Designing a minibinder against a family I36 peptidase inhibitor

The binder covers an exposed strand of its target, a family I36 peptidase inhibitor from Actinomycetes, along with neighbouring loops and a short helix.

Target sequence: MASLAIPACASGWLCLWEDANGGGRRLIFQSEGWQSLVPYGFERKTSSWRNNQPCSDAAILGDGAGGVLNLGDCAYGASMGSWDNRAVDVGA

Starting binder, 71 residues: GALILTIKNYDKMSKKDRKELVKAALQDAAALGAVAAIFEYNGFTDIYPVEKGMKPALFDLSKFDVKPRIQ

Modelled complex:
């Protein structure tokens, strides 16, 4: 049964999903650091996210053209509006 | 490349065994020079990047009910 609540993303993780509402493939970051999404086939694929890193640690998505999106600590984005399928790198 | 593991009996694995499998797969992926370990189960796909500083080690994945491949 698919969850009716926030999609699972373990404590300490940043989770990105290919589809809205935690659907599709899940890409999981366990450590901090800036990196490209290209090696994982996730460039321009992210449509939802959960930042379950320690609550003082925000994460950042970048679009490769100077645009950035802050992913709030201890927060969840079920959809991404103008950022849907846009991110090409991440600072977890 | 990536180390891809198809998990045949995911629902029968304990939480502890799932965590152990993830750690073992990432160490194997690092030893193979792969950039990620990818798990396929029940129609889902989880992608775990190999972290900087991960200690490579060859683990005997045959103790898990998984079907590995390299891509």

The binder's third strand pairs with the target's, through backbone hydrogen bonds from binder T45 and I47 to target R26 and I28. Binder V35, A36 and P49 rest against target Y40. Structures and outcomes here are all computed, so every verdict comes from a prediction and none from an experiment. Edits always refer to binder residues, and each design is made from and compared with the best so far, called the reference.

1. Problem: Binder D46 forms a salt bridge with target R26 and touches I28, while binder Y48 lies against target W13, I28 and Q30. Is it correct that D46->N with Y48->F outperforms the reference in predicted binding? Solution: Incorrect; it falls far short, and no reliable complex emerges. Losing the negative charge, the tyrosine hydroxyl or both may be responsible.

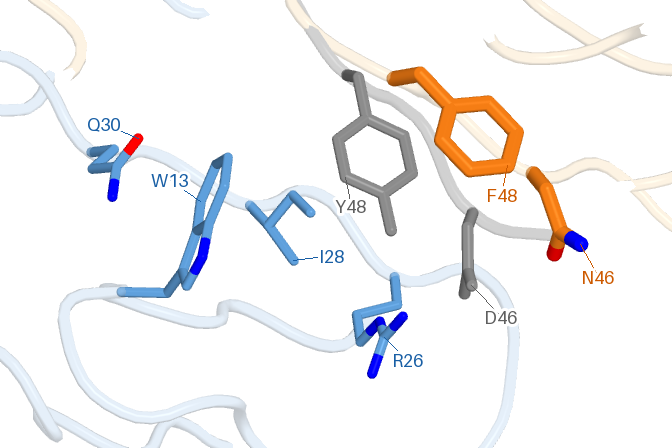
D46->N and Y48->F near target W13, R26, I28 and Q30, with old side chains gray, new ones orange and target residues blue. These views use one predicted model apiece and draw its polar contacts as dashes; only those that persist from model to model count as bonds in the text.

2. Problem: Binder A2 and I4, in the first strand, make no lasting target contact. Would A2->S with I4->V change predicted binding? Solution: Yes, it is stronger, and this design becomes the reference. Neither new residue engages the target, so their contacts do not explain the gain.

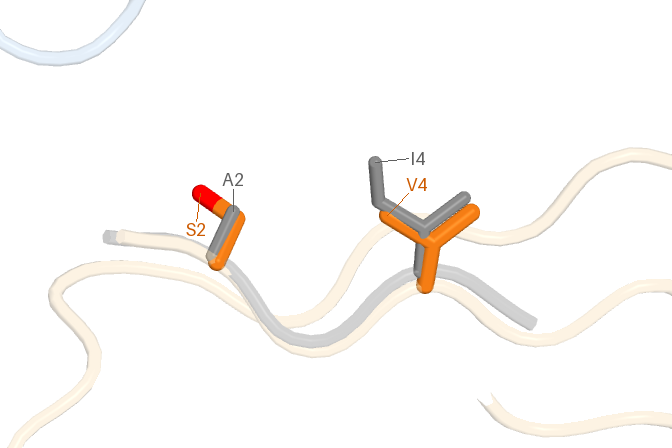
A2->S and I4->V, with no target residue close enough to draw.

3. Problem: Binder D46 pairs with target R26. Binder E51, in a loop, touches target F29 and Q30 and hydrogen-bonds to S31 and the Q30 and S31 backbone. Claim: D46->N with E51->Y leaves predicted binding about equal. True or false? Solution: False; it is far worse, with no trustworthy binding position. Both edits remove carboxylates that have polar partners, a plausible cause.

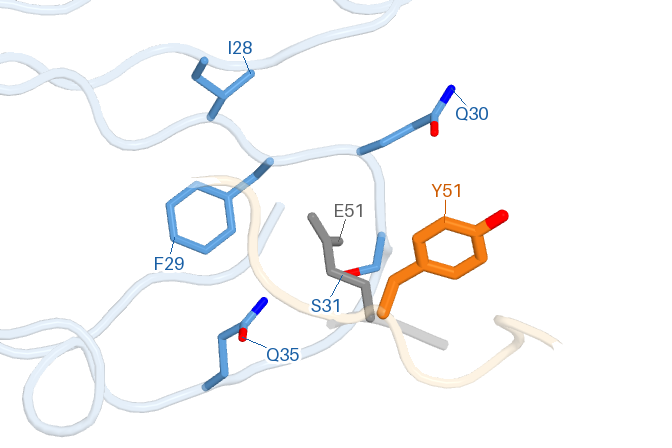
E51->Y near target F29, Q30 and S31.

4. Problem: Binder E51 holds the target's Q30–S31 loop, while binder K52 has no regular partner. Is predicted binding better or worse after E51->Y with K52->L? Solution: Worse. Y51 leans on S31 without the hydrogen bonds, which likely matters, and L52 stays free. Binder I47 trades target R25 for Y40, and binder Y48 loses target Q30. A complex still forms, hinting that D46->N added to the damage in design 3.

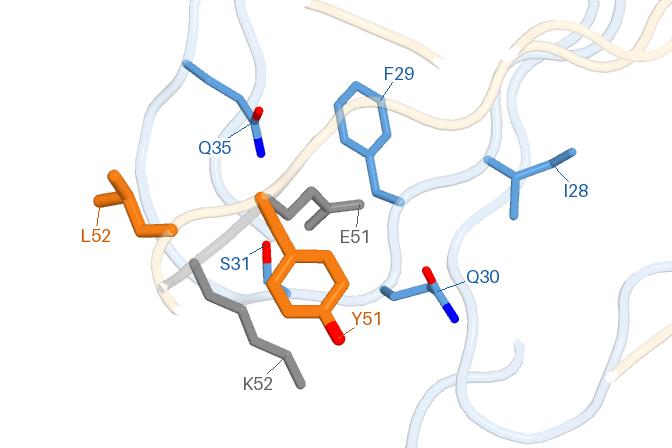
E51->Y and K52->L near target F29, Q30 and S31.

5. Problem: Binder loop residues N9 and D11 have no consistent target contacts. Assess whether N9->D with D11->E damages predicted binding. Solution: It doesn't; binding is expected to hold about level, and the reference stays. Both side chains remain off the interface, which probably explains the tolerance. Binder Y48 loses target Q30 at no evident cost.

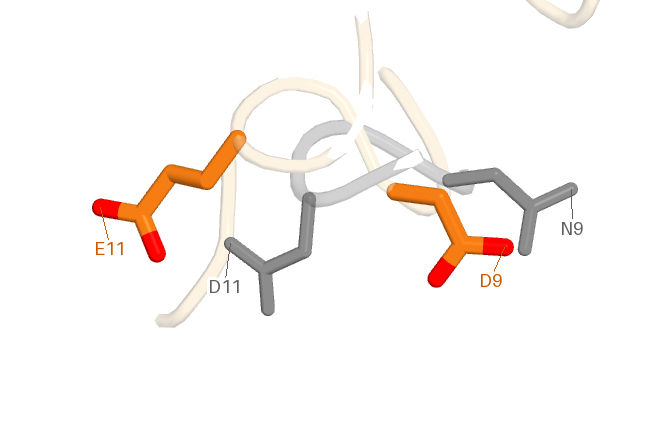
N9->D and D11->E, with no target residue near enough to show.

6. Problem: Beside the D46 salt bridge, binder I47 nestles against target R25, L27 and F42. Does D46->R with I47->Q lose predicted affinity? Solution: Yes, a great deal, and the binder finds no dependable placement. Arginine would face the like charge of target R26, while glutamine brings a polar amide to a largely hydrophobic patch.

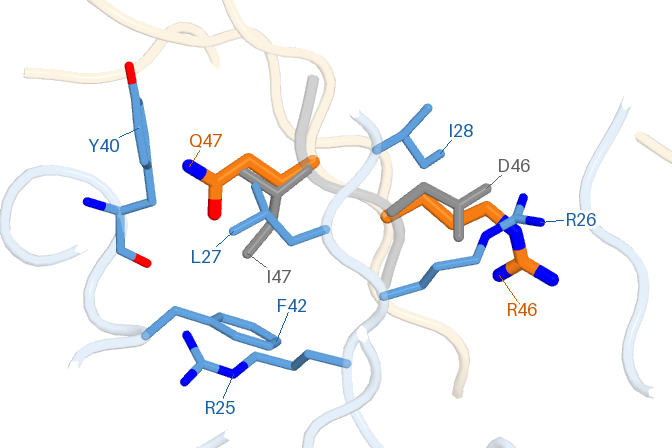
D46->R and I47->Q laid onto the reference's pose, near target R25, R26, L27 and F42.

7. Problem: Binder T45 touches target R25 and bonds to the R26 backbone, and binder Y48 covers target W13, I28 and Q30. Is it correct that T45->E with Y48->L beats the reference in predicted binding? Solution: Incorrect; it does far worse, and its docking is uncertain. Glutamate might seem to suit the nearby arginines, but threonine favors strands more, and leucine lacks tyrosine's broad ring. Either edit could be costly.

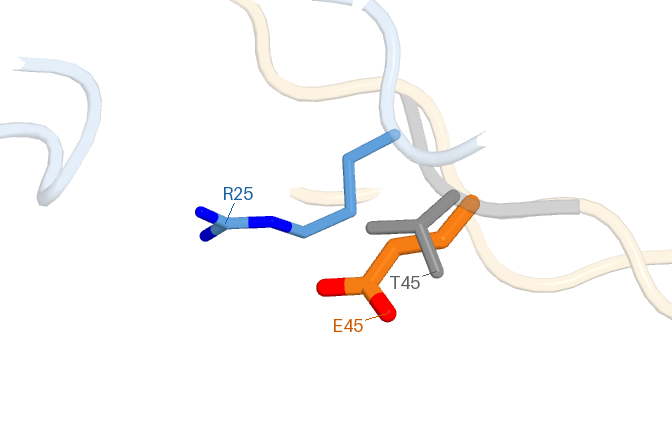
T45->E beside target R25.

8. Problem: Binder I47 contacts target R25, L27 and F42, whereas binder K52 holds nothing steadily. Would I47->K with K52->Y alter predicted binding? Solution: Yes, it is much weaker, with no credible complex. The likelier cause is lysine at 47, whose charge would sit among hydrophobic groups and near target R25.

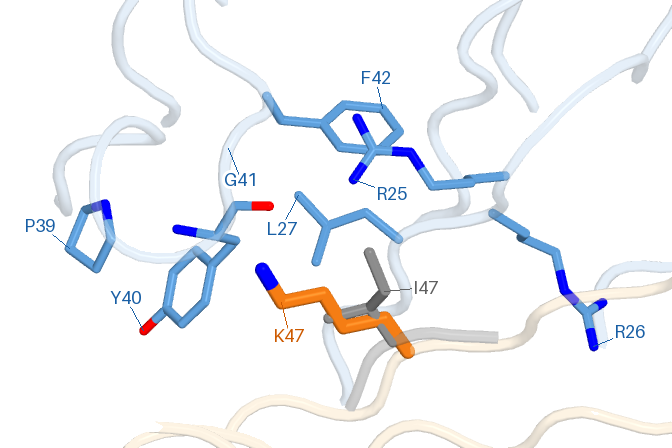
I47->K laid onto the reference's pose, near target R25, L27 and F42.

9. Problem: Binder K15 and V22, in the first helix, have no stable target contact. Claim: K15->D with V22->I is predicted to bind about as well as the reference. True or false? Solution: False; it is predicted to bind better and becomes the reference. I22 now reaches target W13, D15 remains free, and binder Y48 loses target Q30. Isoleucine's extra carbon plausibly adds hydrophobic packing, though the charge reversal may also contribute.

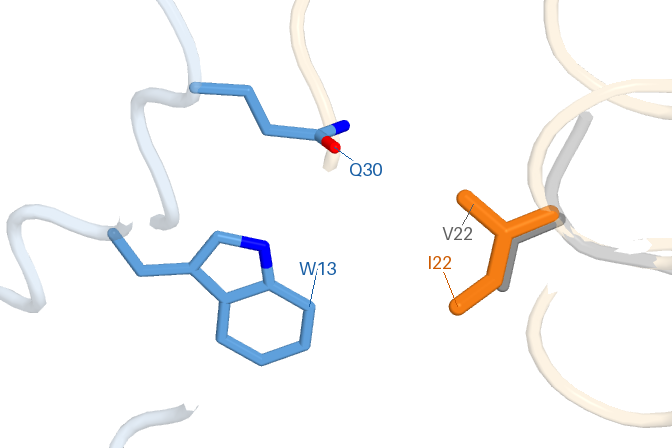
V22->I near target W13 and Q30.

10. Problem: Binder Y41, in the second strand, grazes target R26, and binder Y48 sits on target W13 and I28. Would predicted binding be better or worse after Y41->F with Y48->E? Solution: Far worse, and no convincing arrangement emerges. A small, charged glutamate probably makes a poor cover for those two hydrophobic residues, although Y41->F is not tested alone.

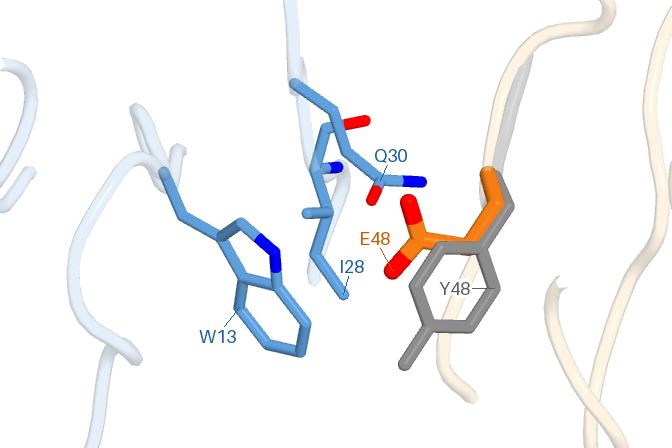
Y48->E laid onto the reference's pose, near target W13, I28 and Q30.

11. Problem: Binder D28, in the first helix, and binder F59, in a loop, lack lasting target contacts. Assess whether D28->N with F59->K harms predicted binding. Solution: It doesn't; predicted binding improves, making this the reference. Neither replacement settles against the target, so the contacts leave the gain unexplained.

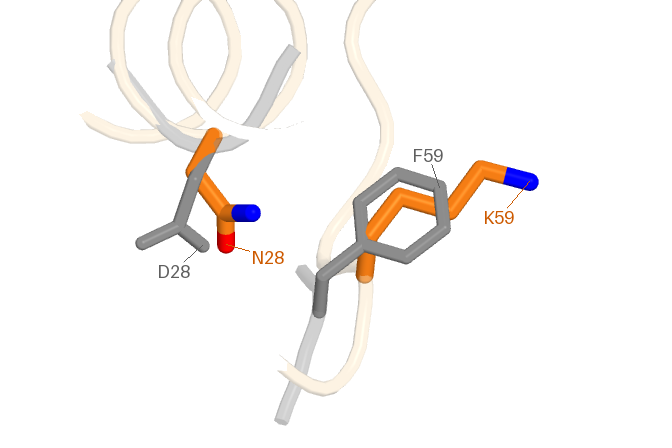
D28->N and F59->K, with no target residue within drawing range.

12. Problem: Binder L26, in the first helix, brushes target Q30, and binder Y48 rests on target W13 and I28. Does L26->N with Y48->M lose predicted affinity? Solution: Yes, the loss is large. M48 keeps both partners, but N26 lets go. Binder D46 loses target I28 while packing against R26, and binder E51 loses target F29 and its Q30 backbone bond. Flexible methionine may brace the interface less well, or asparagine may unsettle the helix.

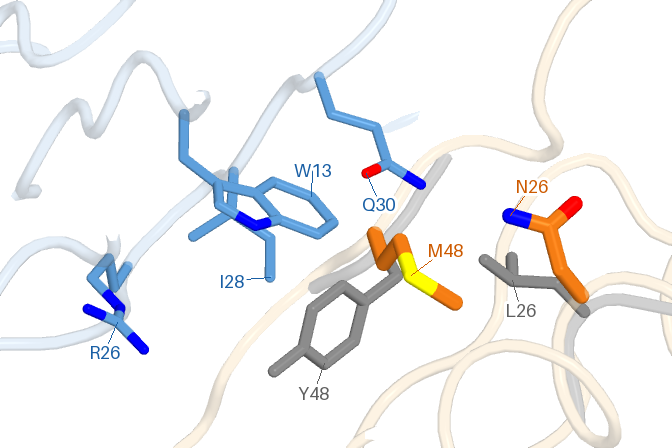
L26->N and Y48->M near target W13, R26, I28 and Q30.

13. Problem: Binder Y41 just reaches target R26, and binder I47 spans target R25, L27 and F42. Is it correct that Y41->L with I47->V outperforms the reference in predicted binding? Solution: Incorrect; it underperforms by a wide margin. V47 keeps the backbone bonds but packs only against L27, suggesting that valine is too short. L41 has no steady partner, and binder V35 loses target Y40.

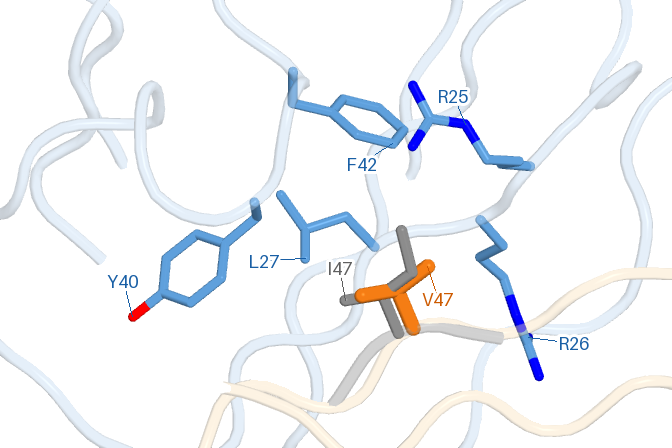
I47->V near target R25, L27 and F42.

14. Problem: Binder L26 skims target Q30, while binder E51 touches target F29, Q30 and S31 and bonds to the backbone of the last two. Would L26->A with E51->K make any difference to predicted binding? Solution: Yes, it is far weaker. A26 loses contact, K51 only grazes S31, and binder I47 loses target R25. Lysine cannot accept hydrogen bonds as glutamate does, a likely part of the cost.

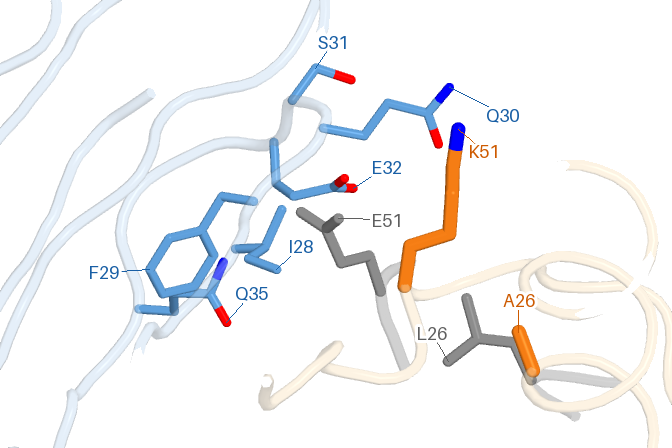
L26->A and E51->K near target F29, Q30 and S31.

15. Problem: Binder D46 pairs with target R26, and binder I47 lies on target R25, L27 and F42. Claim: D46->P with I47->K matches the reference in predicted binding. True or false? Solution: False; it is much worse, and no bound position can be trusted. Proline removes the charge and likely distorts the strand, while lysine again confronts the hydrophobic patch.

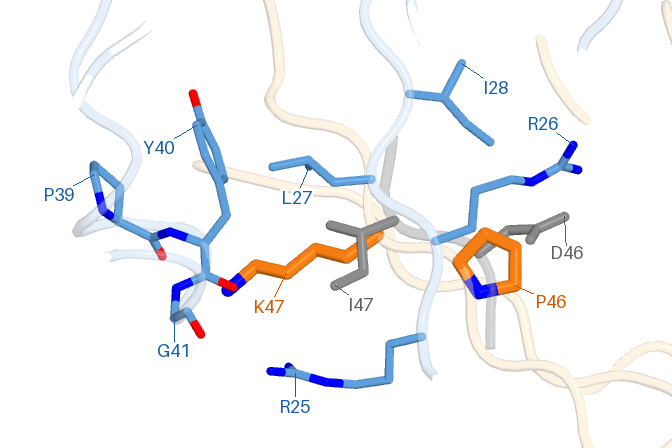
D46->P and I47->K laid onto the reference's pose, near target R25, R26, L27 and I28.

16. Problem: Binder I47 reaches target R25, L27 and F42, and binder E51 bonds to the target's Q30–S31 backbone. Is predicted binding better or worse after I47->L with E51->N? Solution: Far worse. L47 keeps R25, L27 and the backbone bonds but misses F42. N51 instead touches and hydrogen-bonds to target E32. Branching may matter at 47, and reach or charge at 51.

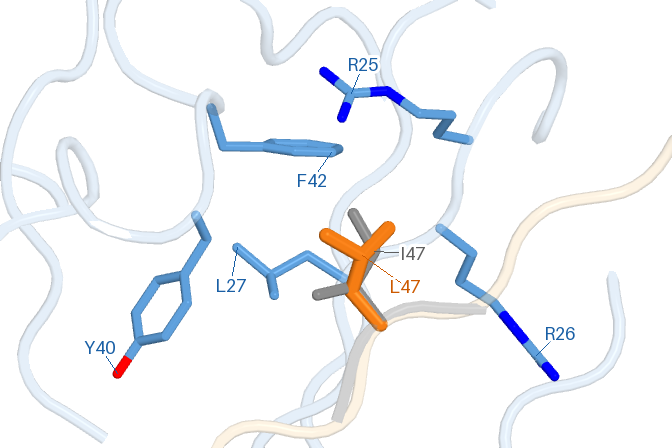
I47->L near target R25, L27 and F42.

17. Problem: Binder P49 fits against target L27, F29 and Y40, and binder E51 grips target F29, Q30 and S31. Assess whether P49->I with E51->D damages predicted binding. Solution: It does, severely. I49 keeps proline's partners and adds target Q35 and a backbone bond to I28. However, D51 only touches S31, and binder I47 loses target R25. Aspartate may be too short for glutamate's hydrogen bonds, or the strand may need proline's rigidity.

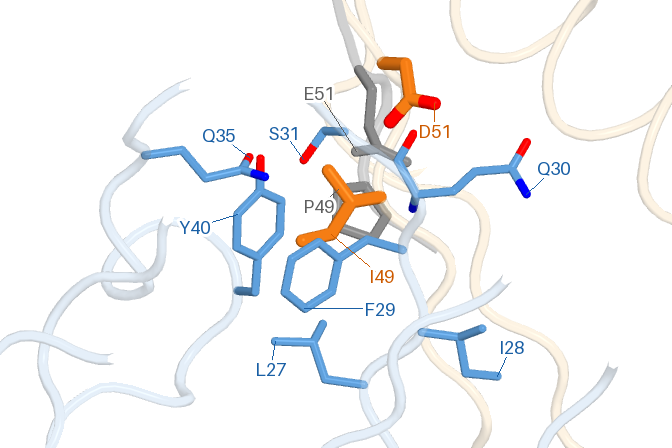
P49->I and E51->D near target L27, I28, F29, S31, Q35 and Y40.

The best overall is design 11, which carries A2->S, I4->V, K15->D, V22->I, D28->N and F59->K. It is predicted to bind far better than the start, with a confidently modelled interface.

Final sequence: GSLVLTIKNYDKMSDKDRKELIKAALQNAAALGAVAAIFEYNGFTDIYPVEKGMKPALKDLSKFDVKPRIQ

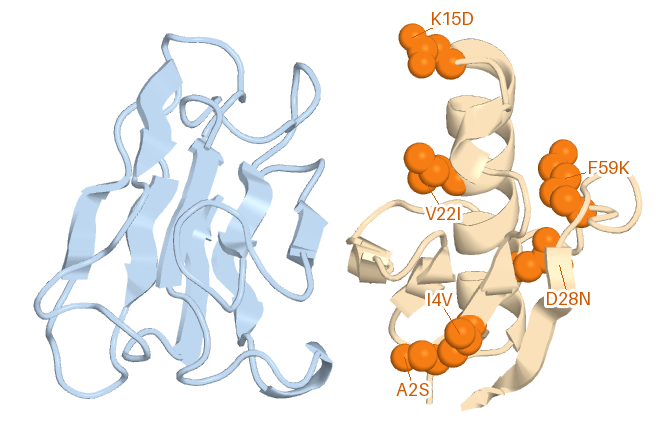
The final complex, with the target pale blue, the binder pale orange and side chains that differ from the start as orange spheres.

Since all edits come in pairs, preferences at single positions are inferences. The predictions favor keeping binder T45 to P49 as a strand paired with the target's. They favor T45 beside target R25, an acidic D46 facing target R26, and a branched, hydrophobic I47 reaching target L27 and F42. They also favor aromatic Y48 over target W13 and I28, P49 against target L27, F29 and Y40, and a long, acidic E51 bonding to the target's Q30–S31 backbone. Around this core, binder V35 and A36 give nonpolar cover to target Y40, and binder I22 does the same for target W13.

The predictions disfavor removing the charge at 46, placing polar or shorter side chains at 47, replacing the tyrosine at 48, and giving up the hydrogen bonds at 51. Even conservative swaps at these positions appear only in designs that fare worse. Every predicted gain comes from leaving this core intact and editing positions that previously had no steady target contact.